# Fitting a minibinder to a hydrophobic patch and acidic rim on TsaE

How do you cover a greasy patch of protein when its border is full of charge? Hydrophobic side chains favor burial, while the carboxylates beside them need water or a polar partner. That is our problem on TsaE, a tRNA threonylcarbamoyladenosine biosynthesis protein from Bacillota.

Here is the target: MAAMKFTTKSLEETKSLGRRLGSILNPGQVIALEGDLGAGKTTFTKSIALGLGVDDVVTSPTFNLINEYMGRLPVYHFDVYRLDGIDADYMGFDEYLFSDGVCIIEWADKIKELLPEDTLYIYIKKISETGREFDFKPNGKKSNEVMEVLMSC

And here is the starting minibinder, 87 residues long: LRAISPDISDEEYRRRVEEVAQFARRLAEASGNENLAILFNFGVRVLGVAGRGNPSYTPEERRERRAERFNRFLEFLQRLEAEQAAQ

Predicted starting complex, target first:
């Protein structure tokens, strides 16, 4: 498992990183976003989605676990913060996690045992008001291939 | 409510999903747990896409997956109903 770090100094650099990542994702990629509240997980998710070609339509269903979008690939944005104490196996997350779409998961620890082995973990740390550190940890062949492309840009 | 077989029509499947949705809604309301309502709504939504997650599936395999997903979710709801009644 190789770890790679990116530091951004502004919101625009963070958005650019997200768009670059989104532009190179392959079918079936699962991305687990981790970080404290306010670290920028949702902002980064939106940037990844934009790179995947998702229209910038603001839909904010108050009580969904998964929002679905269509770019050049299907995009599934998970927010599983509310999932606690429930056997997630019965909920059918595998219908998305093992699909040919892209899954972007906030609070992935809540469903860690359901994640495919080949998941790209991204840890986001706030280092200043507009600065962020992104620690990418690919955990399989598909995720490593994406990282190779991202590093060569 | 009864388990389904893979052989039911798409129309019958949709009707059965609606029955399960109403069952899930009643359970969530009886519990007073807002998070349970959110989870049940998600579970019902999954029934609408069940079997689409693996592009290698034949039409028969997709029907088998959807029946399996439906029956597992129904079993889960029935277990919760029994637990509430045991209080």
């Amino acid at each position: 498992m190789a770890a790679m770090k990116f530091t951004t100094k502004s919101l625009e650099e963070t958005k650019s990183l997200g768009r670059r990542l989104g532009s190179i994702l392959n079918p079936g990629q699962v991305i687990a976003l981790e970080g404290d509240l306010g670290a920028g997980k949702t902002t980064f998710t939106k940037s990844i989605a934009l790179g995947l070609g998702v229209d910038d339509v603001v839909t904010s269903p108050t009580f969904n676990l998964i929002n679905e979008y269509m770019g050049r690939l299907p995009v599934y944005h998970f927010d599983v913060y509310r999932l606690d104490g429930i056997d997630a196996d019965y909920m059918g997350f595998d219908e998305y996690l093992f699909s040919d779409g892209v899954c972007i998961i906030e609070w992935a620890d809540k469903i860690k045992e359901l994640l495919p082995e080949d998941t790209l973990y991204i840890y986001i740390k706030k280092i200043s008001e507009t600065g962020r550190e992104f620690d990418f940890k690919p955990n399989g062949k598909k995720s490593n291939e994406v990282m190779e492309v991202l590093m060569s840009c | 409510l009864r388990a389904i077989s893979p052989d039911i029509s798409d129309e019958e499947y949709r009707r059965r999903v609606e029955e399960v949705a109403q069952f899930a809604r009643r359970l969530a309301e009886a519990s007073g747990n807002e998070n349970l309502a959110i989870l049940f709504n998600f579970g019902v939504r999954v029934l609408g896409v069940a079997g689409r997650g693996n592009p290698s599936y034949t039409p028969e395999e997709r029907r088998e997956r959807r029946a399996e997903r439906f029956n597992r979710f129904l079993e889960f709801l029935q277990r919760l109903e029994a637990e509430q009644a045991a209080q």

Every structure is predicted, and every effect on binding is judged from a computed interface score rather than measured.

The binder's second helix lies across target Leu65, Ile66, Met91, Phe93 and Tyr96, while its third follows the target from Asp89 to Glu95. Each candidate is made from the best design so far, which we call the parent.

## The two helices and the loop between them

We begin with proline 55 to serine, in the loop, and phenylalanine 76 to tyrosine, in the third helix. Predicted binding is improved, and both are carried forward. Binder Tyr76 rests against target Tyr90 and Met91, as phenylalanine does. Ser55 only grazes target Asp100, but binder Gly53 gains a backbone hydrogen bond to that residue. Removing proline may let the loop settle, though this pair cannot separate the effects.

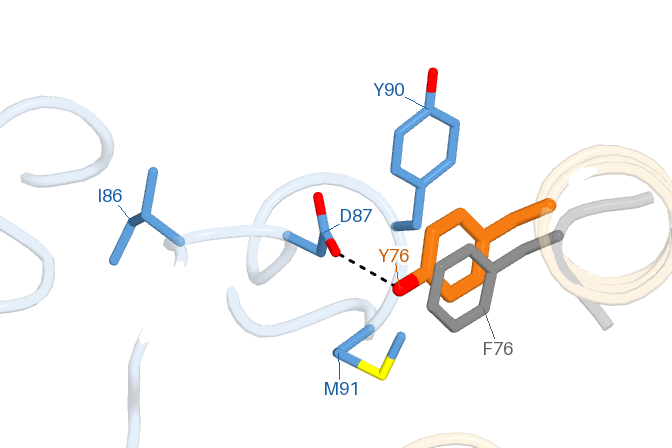
Phenylalanine 76 to tyrosine, with the old side chain gray, the new one orange, and target residues including Tyr90 and Met91 blue. Only one of the repeated predictions is pictured each time, with dashes for its possible hydrogen bonds; the description keeps to bonds found in a majority of the models.

Next, phenylalanine 42 to tyrosine, in the second helix, leaves predicted binding unchanged. The ring keeps its place among target Leu65, Ile66, Met91, Phe93 and Tyr96 and also reaches Phe78. The cost of burying a hydroxyl may offset that contact. We keep the parent.

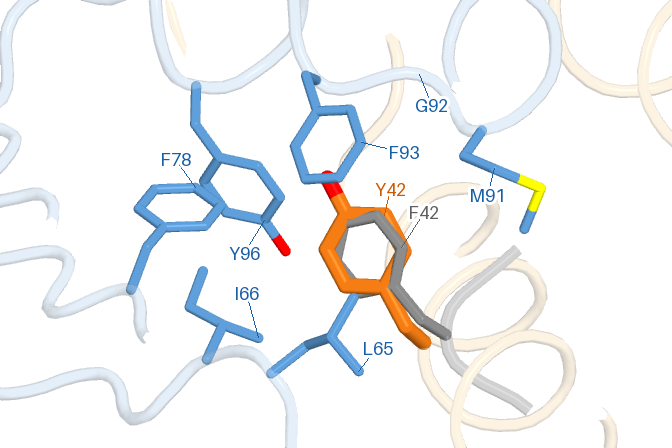
Phenylalanine 42 to tyrosine, among target Leu65, Phe78, Phe93 and Tyr96.

One turn away, isoleucine 38 to valine is level with the parent by the score. The shorter side chain retains target Leu65 but loses Phe63 and Arg82, suggesting that those contacts matter little here. Isoleucine stays.

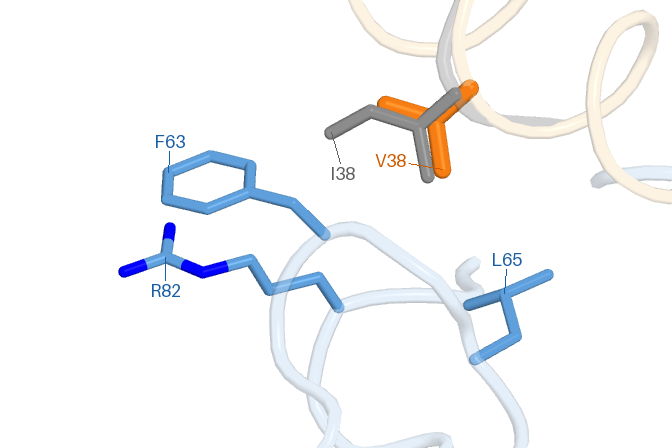
Isoleucine 38 to valine, beside target Phe63, Leu65 and Arg82.

With arginine 79 to histidine, in the third helix, predicted affinity holds steady. Arginine donates a hydrogen bond to target Tyr90, whereas histidine finds no lasting partner. That bond seems dispensable, but the parent stands.

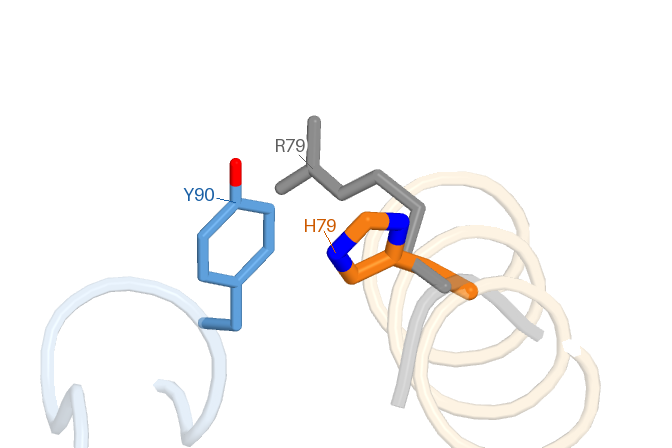
Arginine 79 to histidine, with target Tyr90.

Now take phenylalanine 40 to leucine, in the second helix. The modelled interface improves, giving us a new parent. Neither side chain consistently touches the target here, so direct contacts do not explain it. Binder Arg72 does gain packing against target Tyr90, perhaps because the helices sit together differently.

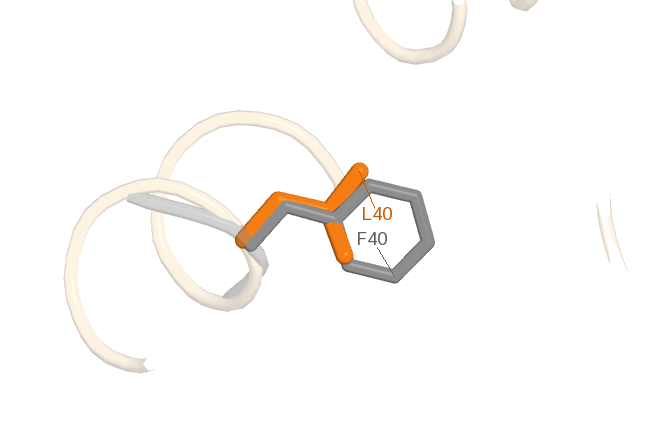
Phenylalanine 40 to leucine, with no target residue near enough to draw.

## The hydrophobic center and its edges

When we change phenylalanine 42 to valine, predicted affinity decreases. Valine still meets target Leu65 and Phe93 but gives up Ile66, Met91 and Tyr96. A small branched side chain probably cannot fill a space that accommodates either aromatic ring, and phenylalanine remains.

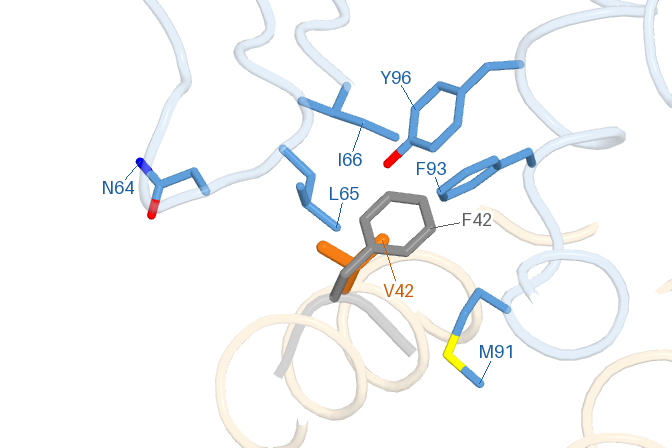
Phenylalanine 42 to valine, among target Leu65, Ile66, Met91, Phe93 and Tyr96.

Pairing phenylalanine 42 to tyrosine with tyrosine 76 to glutamate gives a candidate far inferior by the score, and we set it aside. The binder cannot be placed reliably, so we have no contacts to read. Since Tyr42 alone is tolerated in an earlier parent, suspicion falls on glutamate, which would put a charge where a ring covers target Tyr90 and Met91.

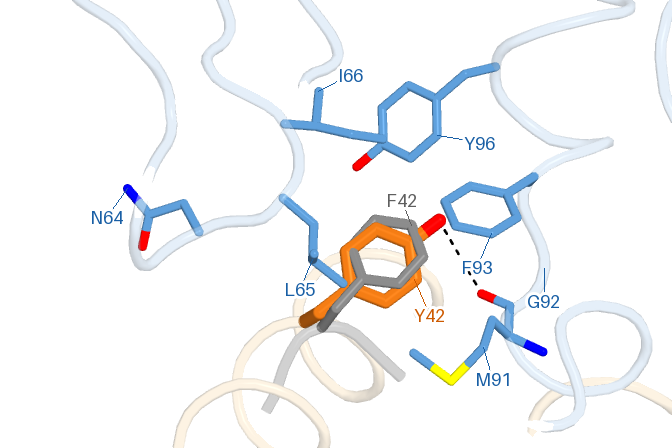
Phenylalanine 42 to tyrosine, with target Leu65, Met91, Phe93 and Tyr96.

Farther along the second helix, valine 49 to tryptophan makes no real difference to predicted binding. Valine just brushes target Glu95 and Tyr96, while the indole lies against Tyr96, and binder Arg45 gains a salt bridge to target Glu68. Why these additions bring no benefit is unclear. Valine stays.

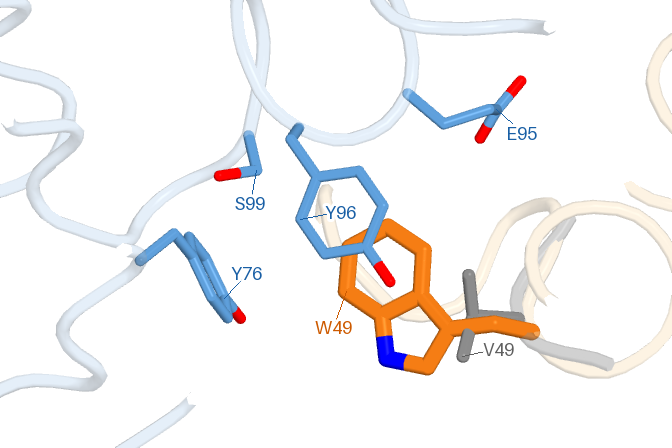
Valine 49 to tryptophan, near target Tyr76, Glu95, Tyr96 and Ser99.

## The acidic rim

Here we combine arginine 45 to lysine, in the second helix, with arginine 69 to glutamine, in the third. The modelled interaction gets stronger, and both enter the parent. Position 45 trades hydrogen bonds to the backbone of target Asn64 and Ile66 for packing against Ile66. Position 69 gives up target Gly92 and salt bridges with Asp94 and Glu95, and instead hydrogen-bonds to the backbone of Tyr90.

Meanwhile, binder Arg72 switches its salt bridge from target Asp89 to Asp94. The polar partners may be better matched this way, but neither substitution can take the credit alone.

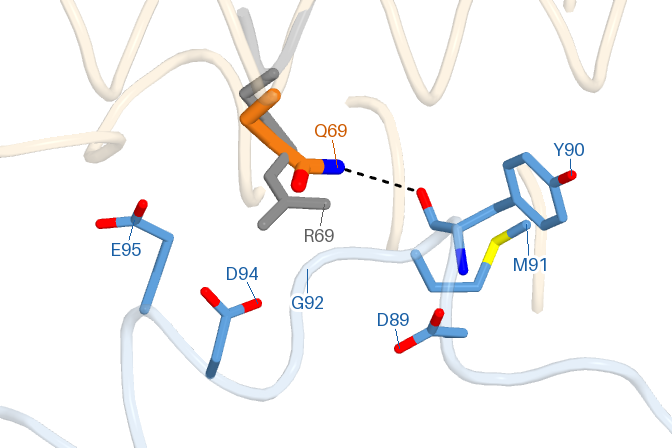
Arginine 69 to glutamine, beside target Tyr90, Asp94 and Glu95.

Serine 55 to lysine together with arginine 72 to phenylalanine reduces predicted binding, so neither is kept. In this parent, Ser55 hydrogen-bonds to target Asp100 through both backbone and side chain, whereas lysine hardly reaches it. On the third helix, Phe72 preserves packing with target Tyr90 but cannot pair with Asp94. Either loss could be responsible.

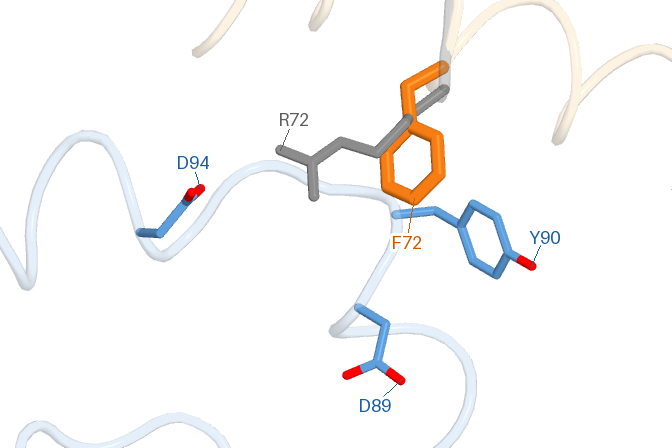
Arginine 72 to phenylalanine, with target Asp89, Tyr90 and Asp94.

With glutamine 69 to methionine and glutamate 75 to alanine, both in the third helix, the modelled interface deteriorates. Methionine leans on target Glu95 and forfeits the hydrogen bond to the Tyr90 backbone. Position 75 has no persistent target contact either way, though it could matter within the binder. The cause remains open, and the parent stands.

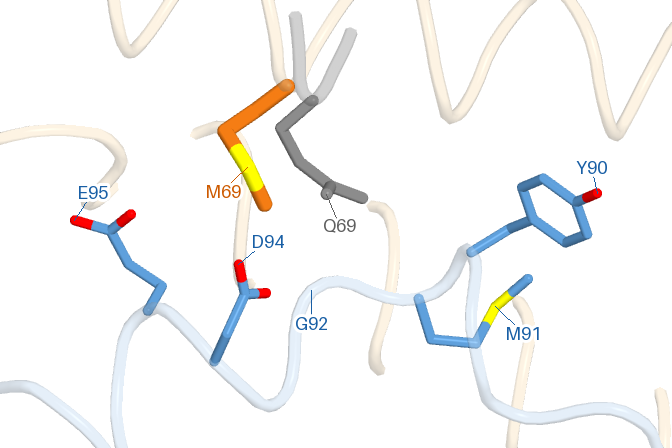
Glutamine 69 to methionine, near target Tyr90, Asp94 and Glu95.

Arginine 72 to methionine, on its own, is inferior by the score. Like phenylalanine, methionine keeps target Tyr90 and loses the Asp94 salt bridge. We retain arginine, which probably suits this spot because it offers both a hydrocarbon stem and a charged tip.

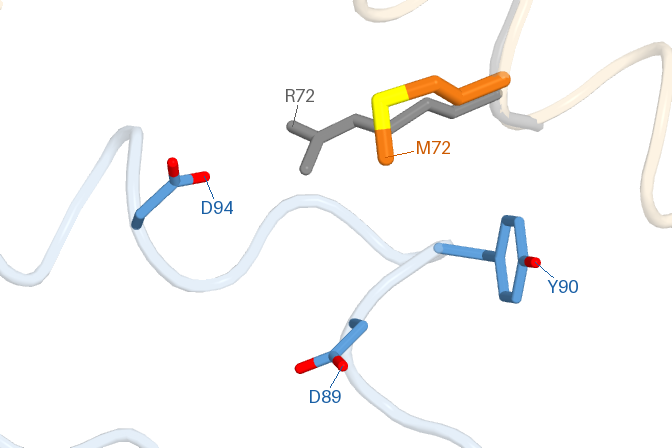
Arginine 72 to methionine, with target Asp89, Tyr90 and Asp94.

## Around target Tyr96 and Tyr90

In the loop, we change glycine 53 to leucine. Predicted affinity increases greatly, and this becomes the parent. The backbone hydrogen bond to target Asp100 survives, and the new side chain settles against Tyr96. Elsewhere, binder Lys45 gains a salt bridge to target Glu68, while binder Ile38 loses target Leu65. The likeliest explanation is that leucine buries aromatic surface that glycine leaves open.

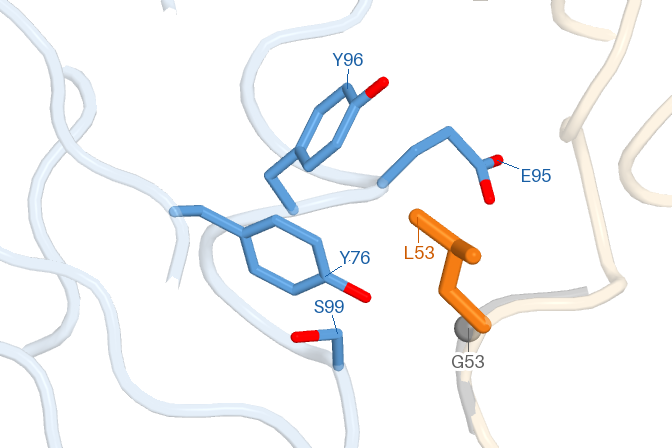
Glycine 53 to leucine, among target Tyr76, Glu95, Tyr96 and Ser99.

After arginine 79 to isoleucine, the modelled interaction is about as strong as before. Arginine's hydrogen bond and packing with target Tyr90 dwindle to a glancing touch, while binder Glu75 picks up contact with that ring. Position 79 again looks tolerant, and we keep arginine.

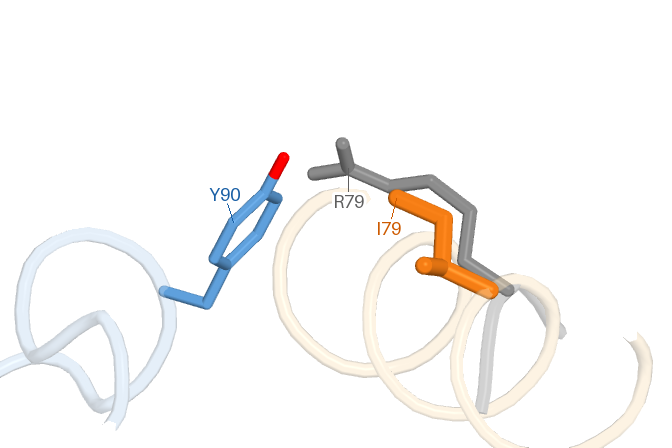
Arginine 79 to isoleucine, with target Tyr90.

Glutamine 69 to methionine returns, now with phenylalanine 73 to leucine, and predicted binding is unchanged. Met69 again exchanges the target Tyr90 backbone for Glu95, while Leu73, a turn along the helix, maintains contact with target Met91. So methionine does not always bring a net penalty, and its companion substitution may matter. Neither is adopted.

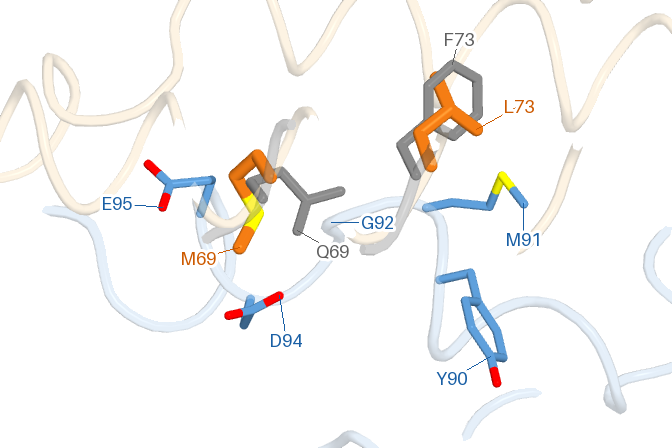
Glutamine 69 to methionine and phenylalanine 73 to leucine, near target Tyr90, Met91 and Glu95.

Reverting binder tyrosine 76 to phenylalanine gives a tie by the score. Both rings cover target Tyr90 and Met91, so the hydroxyl appears unnecessary, although tyrosine stays. This hints that Ser55 accounts for the first candidate's gain, with the caution that the parent has since changed.

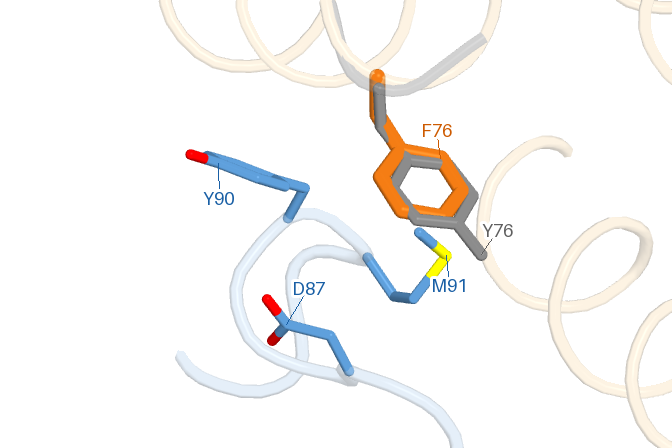
Tyrosine 76 to phenylalanine, beside target Asp87, Tyr90 and Met91.

## The loop and the neighboring target strands

With leucine 53 to histidine, the modelled interaction gets weaker. Histidine keeps the Asp100 backbone bond, touches target Tyr76, Glu95, Tyr96 and Ser99, and hydrogen-bonds to that same Tyr76. However, binder Val49 loses target Tyr96, and binder Asn54 loses its bond to the backbone of target Phe98. Wider contact from a polar ring apparently cannot replace nonpolar packing, and leucine remains.

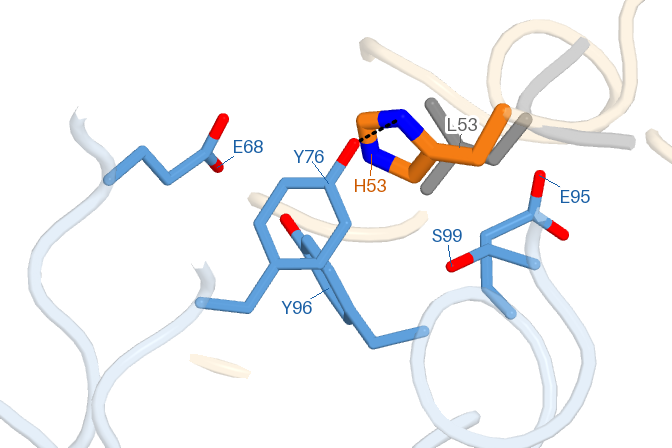
Leucine 53 to histidine, among target Tyr76, Glu95, Tyr96 and Ser99.

Taking lysine 45 to arginine leaves predicted affinity about where it is. Both meet target Ile66 and form a salt bridge with Glu68, and arginine adds packing with Glu68 and a hydrogen bond to the Ile66 backbone. Either long cation seems adequate, so lysine stays.

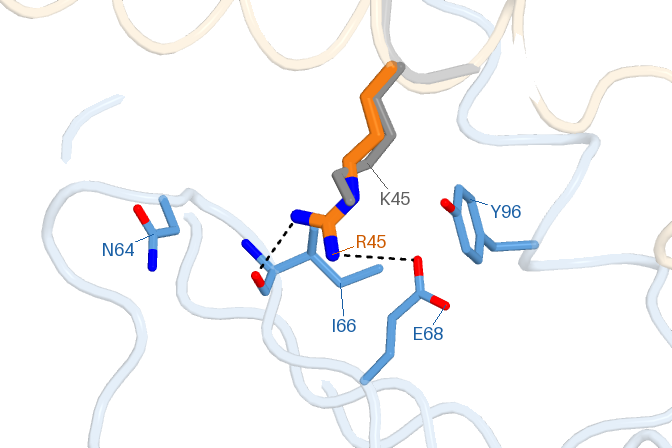
Lysine 45 to arginine, near target Asn64, Ile66 and Glu68.

For leucine 53 to asparagine, predicted binding is reduced. The amide hydrogen-bonds to the backbone of target Glu95, and the Asp100 bond persists, but both this position and binder Val49 lose target Tyr96. As with histidine, a new hydrogen bond seems a poor trade for hydrophobic cover. We keep leucine.

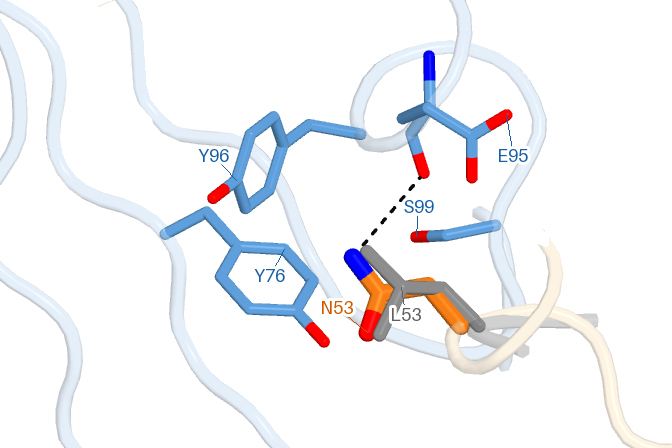
Leucine 53 to asparagine, with target Tyr76, Glu95, Tyr96 and Ser99.

## The whole interface

The best design overall is the parent carrying Leu40, Lys45, Leu53, Ser55, Gln69 and Tyr76. It is far superior to the start by the score, and its interface is predicted with confidence.

Its sequence is: LRAISPDISDEEYRRRVEEVAQFARRLAEASGNENLAILLNFGVKVLGVAGRLNSSYTPEERRERRAEQFNRFLEYLQRLEAEQAAQ

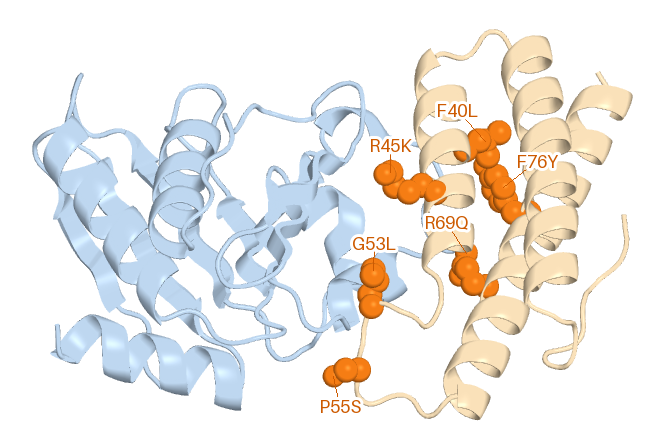
The final complex, with the target pale blue, the binder pale orange, and side chains that differ from the start as orange spheres.

So what does this target want? The predictions favor an aromatic ring at binder position 42 to fill the hydrophobic center, and leucine at 53 against target Tyr96, with the loop hydrogen-bonded to Asp100. They favor leucine at 40, which touches target Met91 in the final model. Either phenylalanine or tyrosine at 76 can cover target Tyr90 and Met91, with a hydrophobic neighbor at 73.

Around the rim, they favor arginine at 72 for target Asp94 and accept either lysine or arginine at 45 for target Glu68. Binder Ser55 and Gln69 supply hydrogen bonds, though neither is tested alone, and positions 38, 49 and 79 tolerate the substitutions tried.

The predictions argue against shrinking position 42, removing the charge at 72, putting a polar side chain at 53 and, less certainly, placing an acid at 76. Throughout, suitable chemistry at each spot appears to count for more than added contacts.